The target was a cyclophilin-like fold protein from an unclassified Halobacteriovorax.

Target sequence: MKIRIKVDDLEFEGILENTKVVNQLPLEVDVEDYASNEKIFYLTKKLSMEDEPAGYKPRVGDICYYSPWGNVAIFYKDFSYSTGLIKLGEITENVDKIKNIKNSKLKIEIIE

Starting binder sequence: NKFKAYLENFGGFDPEEVEEVFEAFREYIKENPSEFEDGVKGQKAARRFMEEHLDIKDKELFLALDRALGLVWQELQ

The two are predicted to dock like this:
Amino acid sequence: MKIRIKVDDLEFEGILENTKVVNQLPLEVDVEDYASNEKIFYLTKKLSMEDEPAGYKPRVGDICYYSPWGNVAIFYKDFSYSTGLIKLGEITENVDKIKNIKNSKLKIEIIE
Amino acid sequence: NKFKAYLENFGGFDPEEVEEVFEAFREYIKENPSEFEDGVKGQKAARRFMEEHLDIKDKELFLALDRALGLVWQELQ
């Protein structure tokens, strides 16, 4: 499924390959930087980990969900394999601008 | 145990030190139950725990520990 993400004057397109989050979209949430590695925001309803792999090794541009804390993470740096992390999809346009997202309101919606 | 194996694979932590950190974190949760009512509060409280009780300068180690503490908290639920 195609998605659009908007934060201030920045706009991104992406794909969701895992659709468990889809029924919570559209969302408007606070986004913040975490550890100079990823941009995070929280879901109000946790995703089910049923049938998901135990963990994932994230790459730049990945959109992931971290089940212990209940947050989505959008990566602008790679990181090591993380137990409890699942891939939801990836950013496809303007990946190099993810690092420039400021702590602000993030809007995410399906566009197909 | 999957969160111990995670930190051992990442490096930079001695297994004995990891267990001491996990025990201290479990005590921190017991002493601060209102800070761990949900994942939003819990992650922010875990950040404070690391900043106040540990001297981690390496951002990769900080993030690795944040993930491990999330697993510890999730197992207590």

All structures and binding changes described here are computational predictions, not experimental observations.

## Step 1: Arg67 to Lys

Changing Arg67 to Lys in binder helix 5 was predicted to leave binding about the same. Lysine kept the salt bridge to target Glu38, along with the packing and backbone hydrogen bond to Tyr66. It traded a hydrogen bond with target Ser82 for contact with Phe79. Either long, positive side chain apparently suited this site, and the starting design remained the reference.

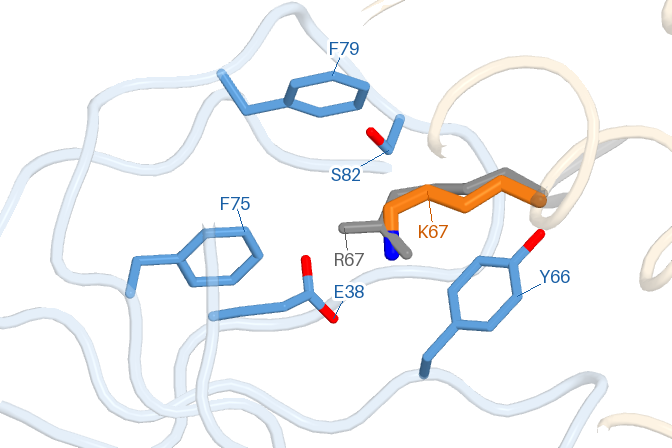
Arg67 to Lys near target Glu38, Tyr66, Phe79 and Ser82, with the old side chain in gray, the new one in orange and target residues in blue. The close-ups each come from a single predicted structure, whose polar contacts are dashed; the text goes by what most predictions agree on, which may be fewer bonds.

## Step 2: Gln43 to His

Substituting Gln43 to His in binder helix 4 was predicted to strengthen binding. Glutamine had hydrogen-bonded to target Tyr42 and rested against Trp69. Histidine kept these contacts, added a hydrogen bond to target Tyr34 and packed against both tyrosines. Its compact, polar ring probably suited this aromatic cluster, outweighing the loss of binder Tyr6's packing on target Tyr81 and one of binder Asp66's hydrogen bonds to target Trp69. This design became the reference.

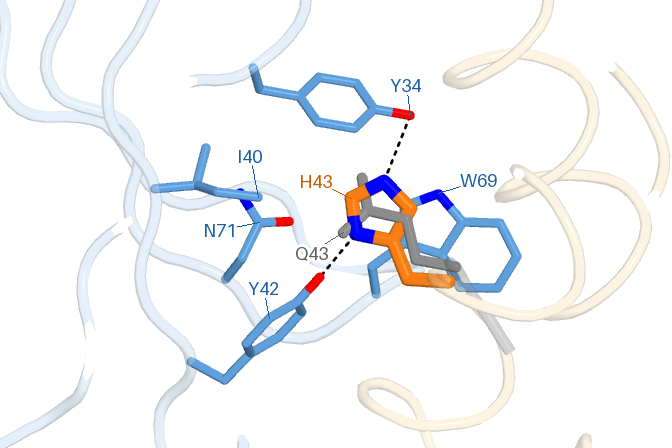
Gln43 to His among target Tyr34, Ile40, Tyr42, Trp69 and Asn71.

## Step 3: Tyr6 to Glu and Leu69 to Phe

Together, Tyr6 to Glu in binder helix 1 and Leu69 to Phe in helix 5 had little effect on predicted binding. Glutamate gave up the tyrosine's hydrogen bond and packing with target Ser82, while phenylalanine, like leucine, only grazed target Trp69. The Ser82 contacts seemed dispensable, although the hydrogen bond that binder Asp66 regained with target Trp69 may have compensated. Neither substitution was kept.

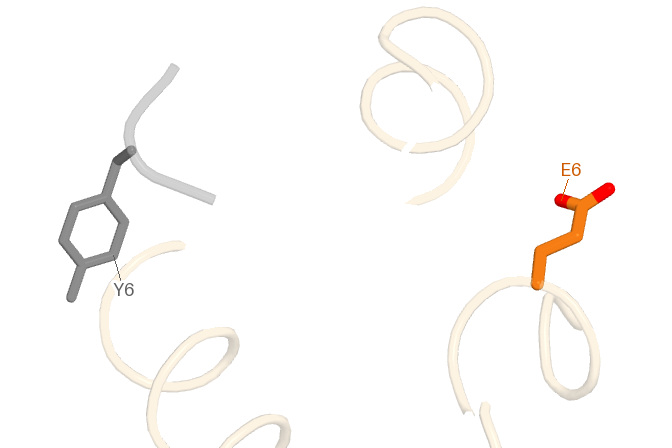
Tyr6 to Glu, with the old binder laid onto the new pose and no target residue close enough to draw.

## Step 4: Ala5 to Glu

Predicted binding was essentially unchanged by Ala5 to Glu in binder helix 1. Neither side chain made steady contact with the target, so the added charge presumably had no partner. The reference stood.

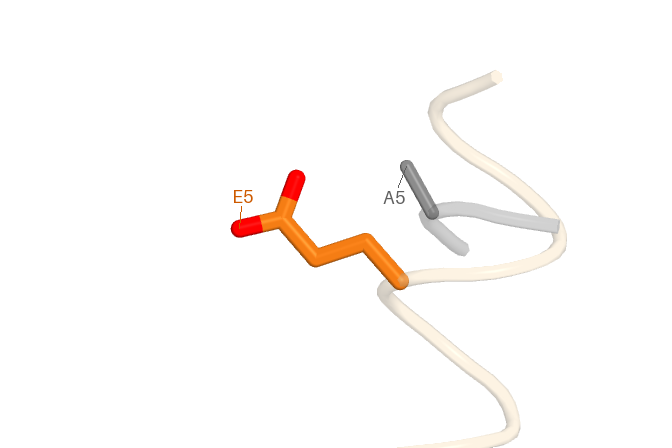
Ala5 to Glu, with no target residue close enough to draw.

## Step 5: His43 to Tyr

His43 to Tyr in binder helix 4 was predicted to weaken binding greatly. The model could no longer place the binder with confidence, so the new contacts were unknown. The larger tyrosine may not have fitted where histidine lay against target Tyr34, Tyr42 and Trp69. Histidine was retained.

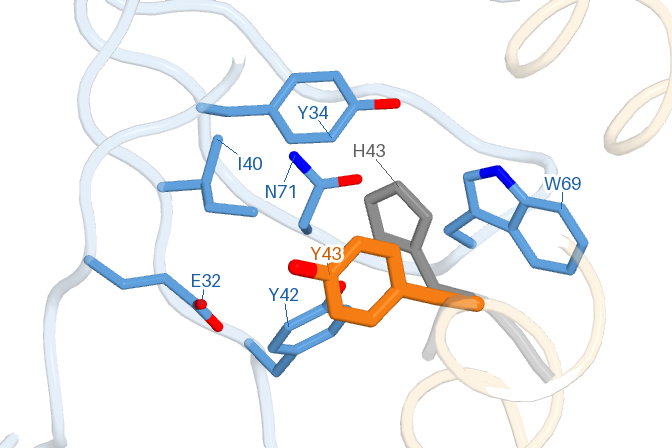
His43 to Tyr beside target Glu32, Tyr34, Tyr42 and Trp69.

## Step 6: His43 to Phe and Ala68 to Pro

Combining His43 to Phe in binder helix 4 with Ala68 to Pro in helix 5 was predicted to weaken binding severely. No reliable arrangement of the complex emerged. Phenylalanine could not supply histidine's hydrogen bonds to target Tyr34 and Tyr42. Proline, replacing an alanine that only brushed target Tyr66, may have distorted the helix. Either could have been responsible, and both were dropped.

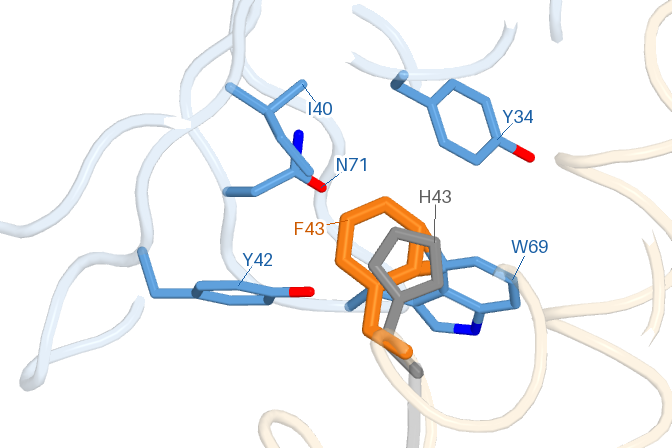
His43 to Phe near target Tyr34, Tyr42 and Trp69.

## Step 7: Phe10 to Tyr and Ala46 to Arg

With Phe10 to Tyr in binder helix 1 and Ala46 to Arg in helix 4, binding was predicted to weaken sharply. Phe10 had packed against target Phe79 and Ser80, and Ala46 against target Trp69. Both replacements added bulk and polarity, possibly crowding these contacts, but the binder's placement was too uncertain to tell. The pair was discarded.

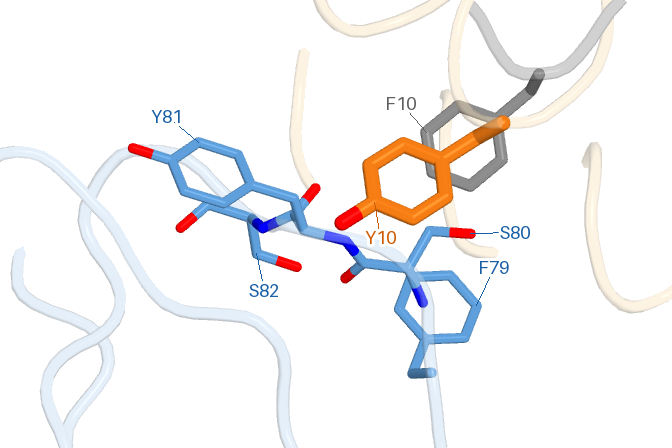
Phe10 to Tyr near target Phe79, Ser80, Tyr81 and Ser82, with the variant laid onto the earlier design's pose.

## Step 8: Val40 to Lys and Val72 to Ala

The pairing of Val40 to Lys in binder helix 4 and Val72 to Ala in helix 5 was predicted to strengthen binding. Lysine lay against target Tyr42 as valine had, and position 72 made no steady target contact in either form. Elsewhere, binder Lys44 gained a salt bridge to target Glu32, while binder Tyr6 lost its hydrogen bond to target Ser82. The benefit may therefore have been indirect and could not be assigned to either substitution. Both entered the reference.

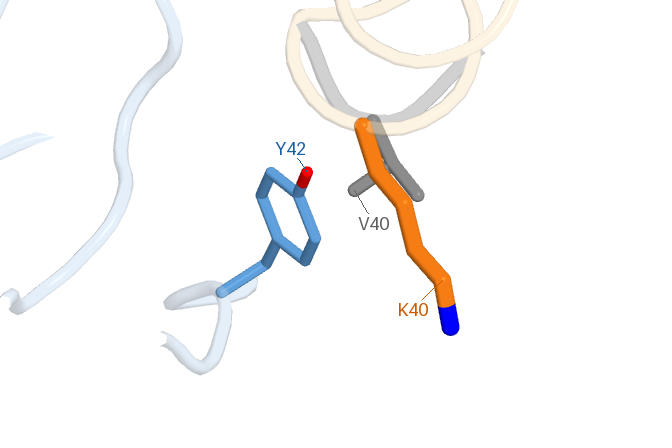
Val40 to Lys beside target Tyr42.

## Step 9: Met50 to Ile and Leu71 to Ile

Met50 to Ile in binder helix 4, made alongside Leu71 to Ile in helix 5, was predicted to weaken binding. Position 50 lost its faint contact with target Tyr34, and position 71 still met target Thr83 but no longer Pro68. Binder His43 also lost its hydrogen bond to target Tyr34. Isoleucine branches close to the backbone and may have fitted less well at one or both sites. The reference was unchanged.

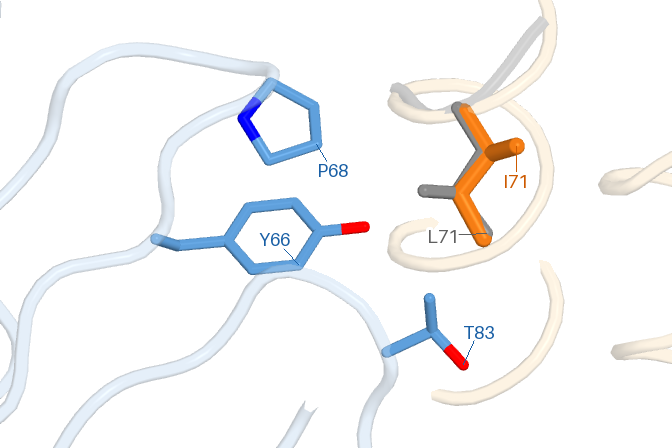
Leu71 to Ile near target Tyr66, Pro68 and Thr83.

## Step 10: Ala5 to Glu

Applied to the current reference, Ala5 to Glu again left predicted binding about level. This position in binder helix 1 still had no steady partner on the target, and alanine stayed.

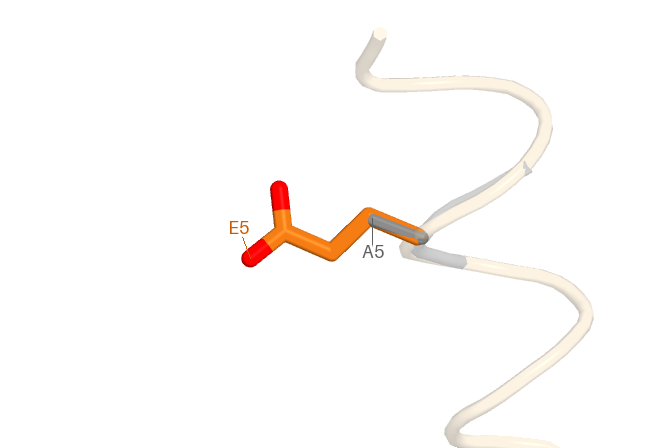
Ala5 to Glu, with no target residue near enough to show.

## Step 11: Asp55 to Gly and Trp73 to Tyr

Little change in binding was predicted for Asp55 to Gly in a binder loop with Trp73 to Tyr in helix 5. Position 55 had no lasting target contact before or after. The smaller tyrosine still packed against target Trp69 but lost Pro68, suggesting some latitude in ring size. Binder Lys59 shifted from target Ser36 toward Ala35 and Asn37. Neither substitution was adopted.

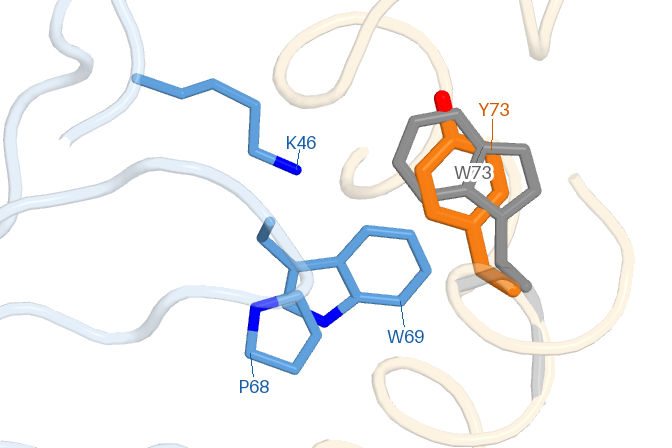
Trp73 to Tyr near target Lys46, Pro68 and Trp69.

## Step 12: Phe36 to Lys and Gln74 to Met

Phe36 to Lys in binder helix 3 and Gln74 to Met in helix 5 were jointly predicted to weaken binding markedly. Methionine kept glutamine's packing on target Pro68 but lost its hydrogen bond to Ser67, and the salt bridge from binder Lys44 to target Glu32 disappeared. Position 36 made no steady target contact, although exchanging an aromatic ring for a charge might have disturbed the binder's fold. The pair was set aside.

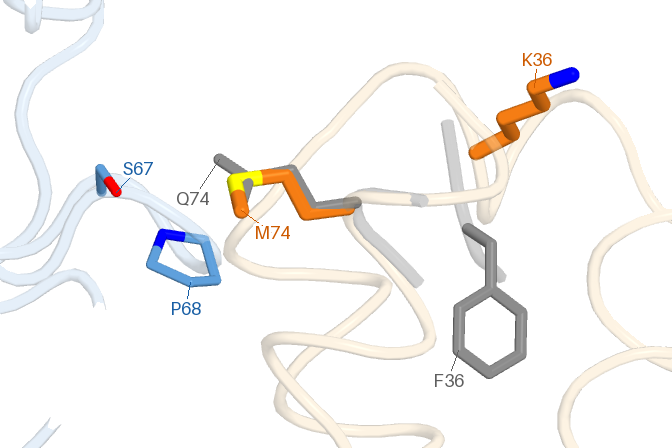
Gln74 to Met and Phe36 to Lys, shown with target Ser67 and Pro68.

## Step 13: Arg47 to Ile and Leu69 to Val

Binding was predicted to weaken greatly after Arg47 to Ile in binder helix 4 and Leu69 to Val in helix 5. Isoleucine still packed against target Tyr34 but could not replace arginine's salt bridge to Glu32, and binder His43 lost its hydrogen bond to target Tyr34. Valine skimmed target Trp69 much as leucine had. The missing charge was a plausible cause, though not tested alone, and the reference was kept.

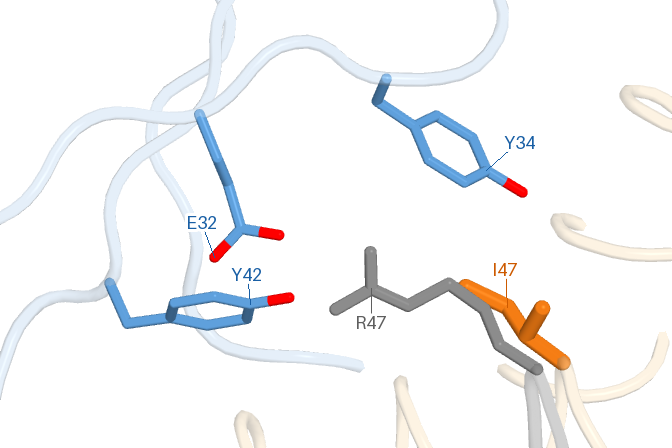
Arg47 to Ile beside target Glu32, Tyr34 and Tyr42.

## Step 14: Ala5 to Glu and Gly11 to Pro

Ala5 to Glu in binder helix 1, with Gly11 to Pro in a loop, made no clear difference to predicted binding. Neither position engaged the target steadily, which probably explained the tolerance. Binder Glu60 gained a hydrogen bond to target Ser80, while binder Lys59 lost one to target Ser36. The pair was not carried forward.

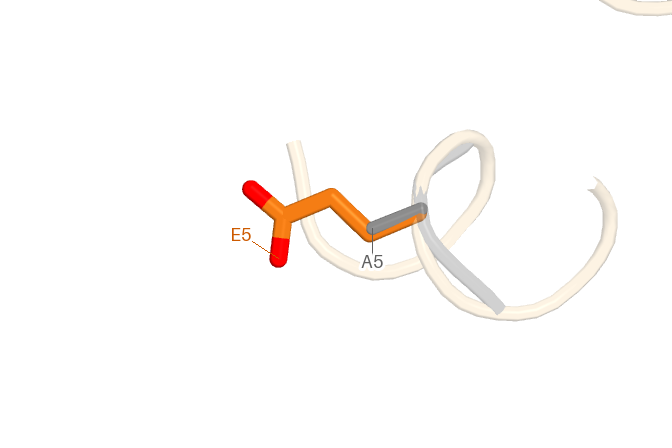
Ala5 to Glu, with no target residue lying close enough to appear.

## Step 15: Leu63 to His and Gln74 to Asn

Two substitutions in binder helix 5, Leu63 to His and Gln74 to Asn, were predicted to weaken binding considerably. Histidine kept leucine's contacts with target Tyr34, Ala35, Asn37 and Phe79 and added a hydrogen bond to Glu38, but burying a polar ring may have been costly. The shorter asparagine still touched target Pro68 but lost the hydrogen bond to Ser67. Binder His43 and Lys59 also lost hydrogen bonds to target Tyr34 and Ser36, respectively. Neither substitution was retained.

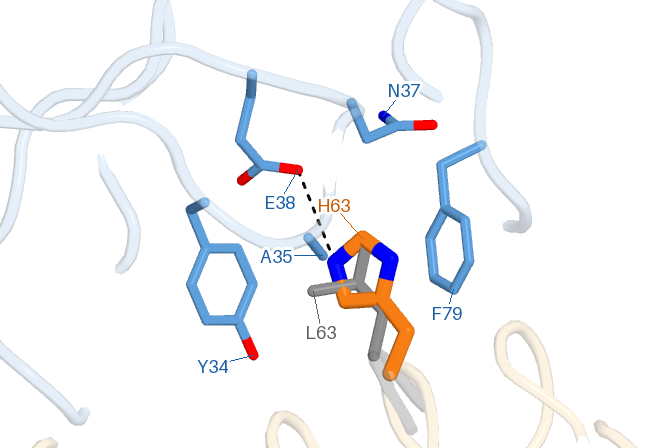
Leu63 to His among target Tyr34, Ala35, Asn37, Glu38 and Phe79.

## Step 16: Asp66 to Lys

The charge reversal Asp66 to Lys in binder helix 5 was predicted to weaken binding strongly. Lysine preserved the packing on target Tyr34 and the backbone hydrogen bond to Trp69, but lost aspartate's hydrogen bond to Tyr34. Binder Arg47 also came away from target Glu32 and Tyr34, and binder Arg67 lost its hydrogen bond to target Ser82. The long, positive side chain may have displaced Arg47. Aspartate was kept.

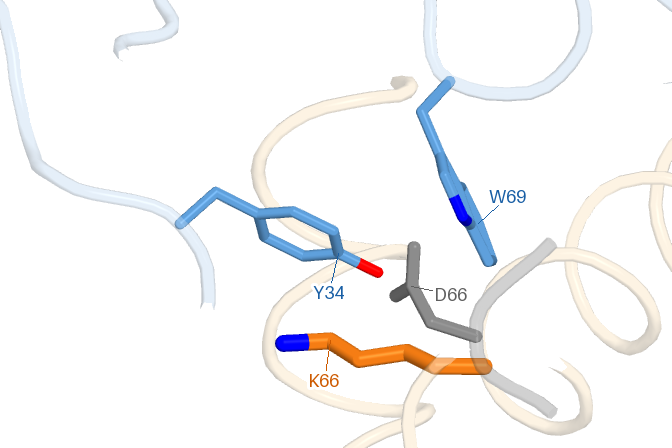
Asp66 to Lys near target Tyr34 and Trp69.

## Final design

The best design came from step 8 and carried Val40 to Lys, Gln43 to His and Val72 to Ala. It was predicted to bind much more strongly than the starting design, with a confidently modelled interface.

Final binder sequence: NKFKAYLENFGGFDPEEVEEVFEAFREYIKENPSEFEDGKKGHKAARRFMEEHLDIKDKELFLALDRALGLAWQELQ

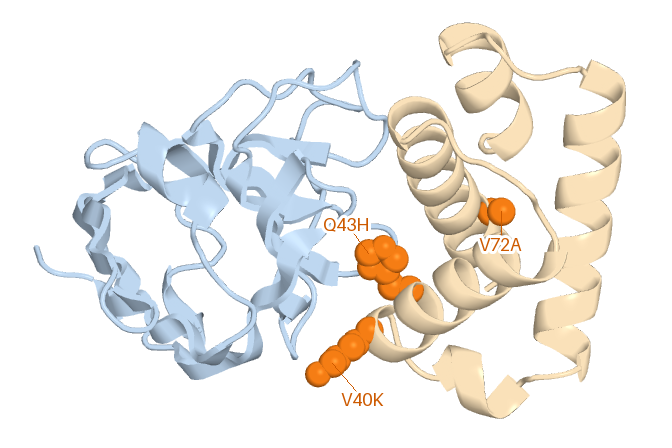
The final complex, with the target in pale blue, the binder in pale orange and side chains that differ from the start as orange spheres.

The predictions favored a binder whose helices 4 and 5 engaged target Tyr34, Tyr42 and Trp69. The clearest preferences, each tested alone, were a compact polar ring at binder position 43 (histidine over glutamine or tyrosine) and aspartate over lysine at 66, both hydrogen-bonding to target Tyr34. Position 67 accepted either arginine or lysine opposite target Glu38.

Evidence from paired substitutions was less direct. It favored Lys40 with Ala72, a positive Arg47 joining Lys44 at target Glu32, nonpolar leucines at 63 and 71, and Gln74 reaching target Ser67. It also supported keeping Phe10 against target Phe79 and a small Ala46 against target Trp69, while binder positions 5, 6, 11, 55 and 73 tolerated the changes tried. The predictions argued against larger rings at binder position 43 and positive charge at 66, and more tentatively against removing the charge at 47, placing proline in helix 5 or replacing Phe36 with a charged residue.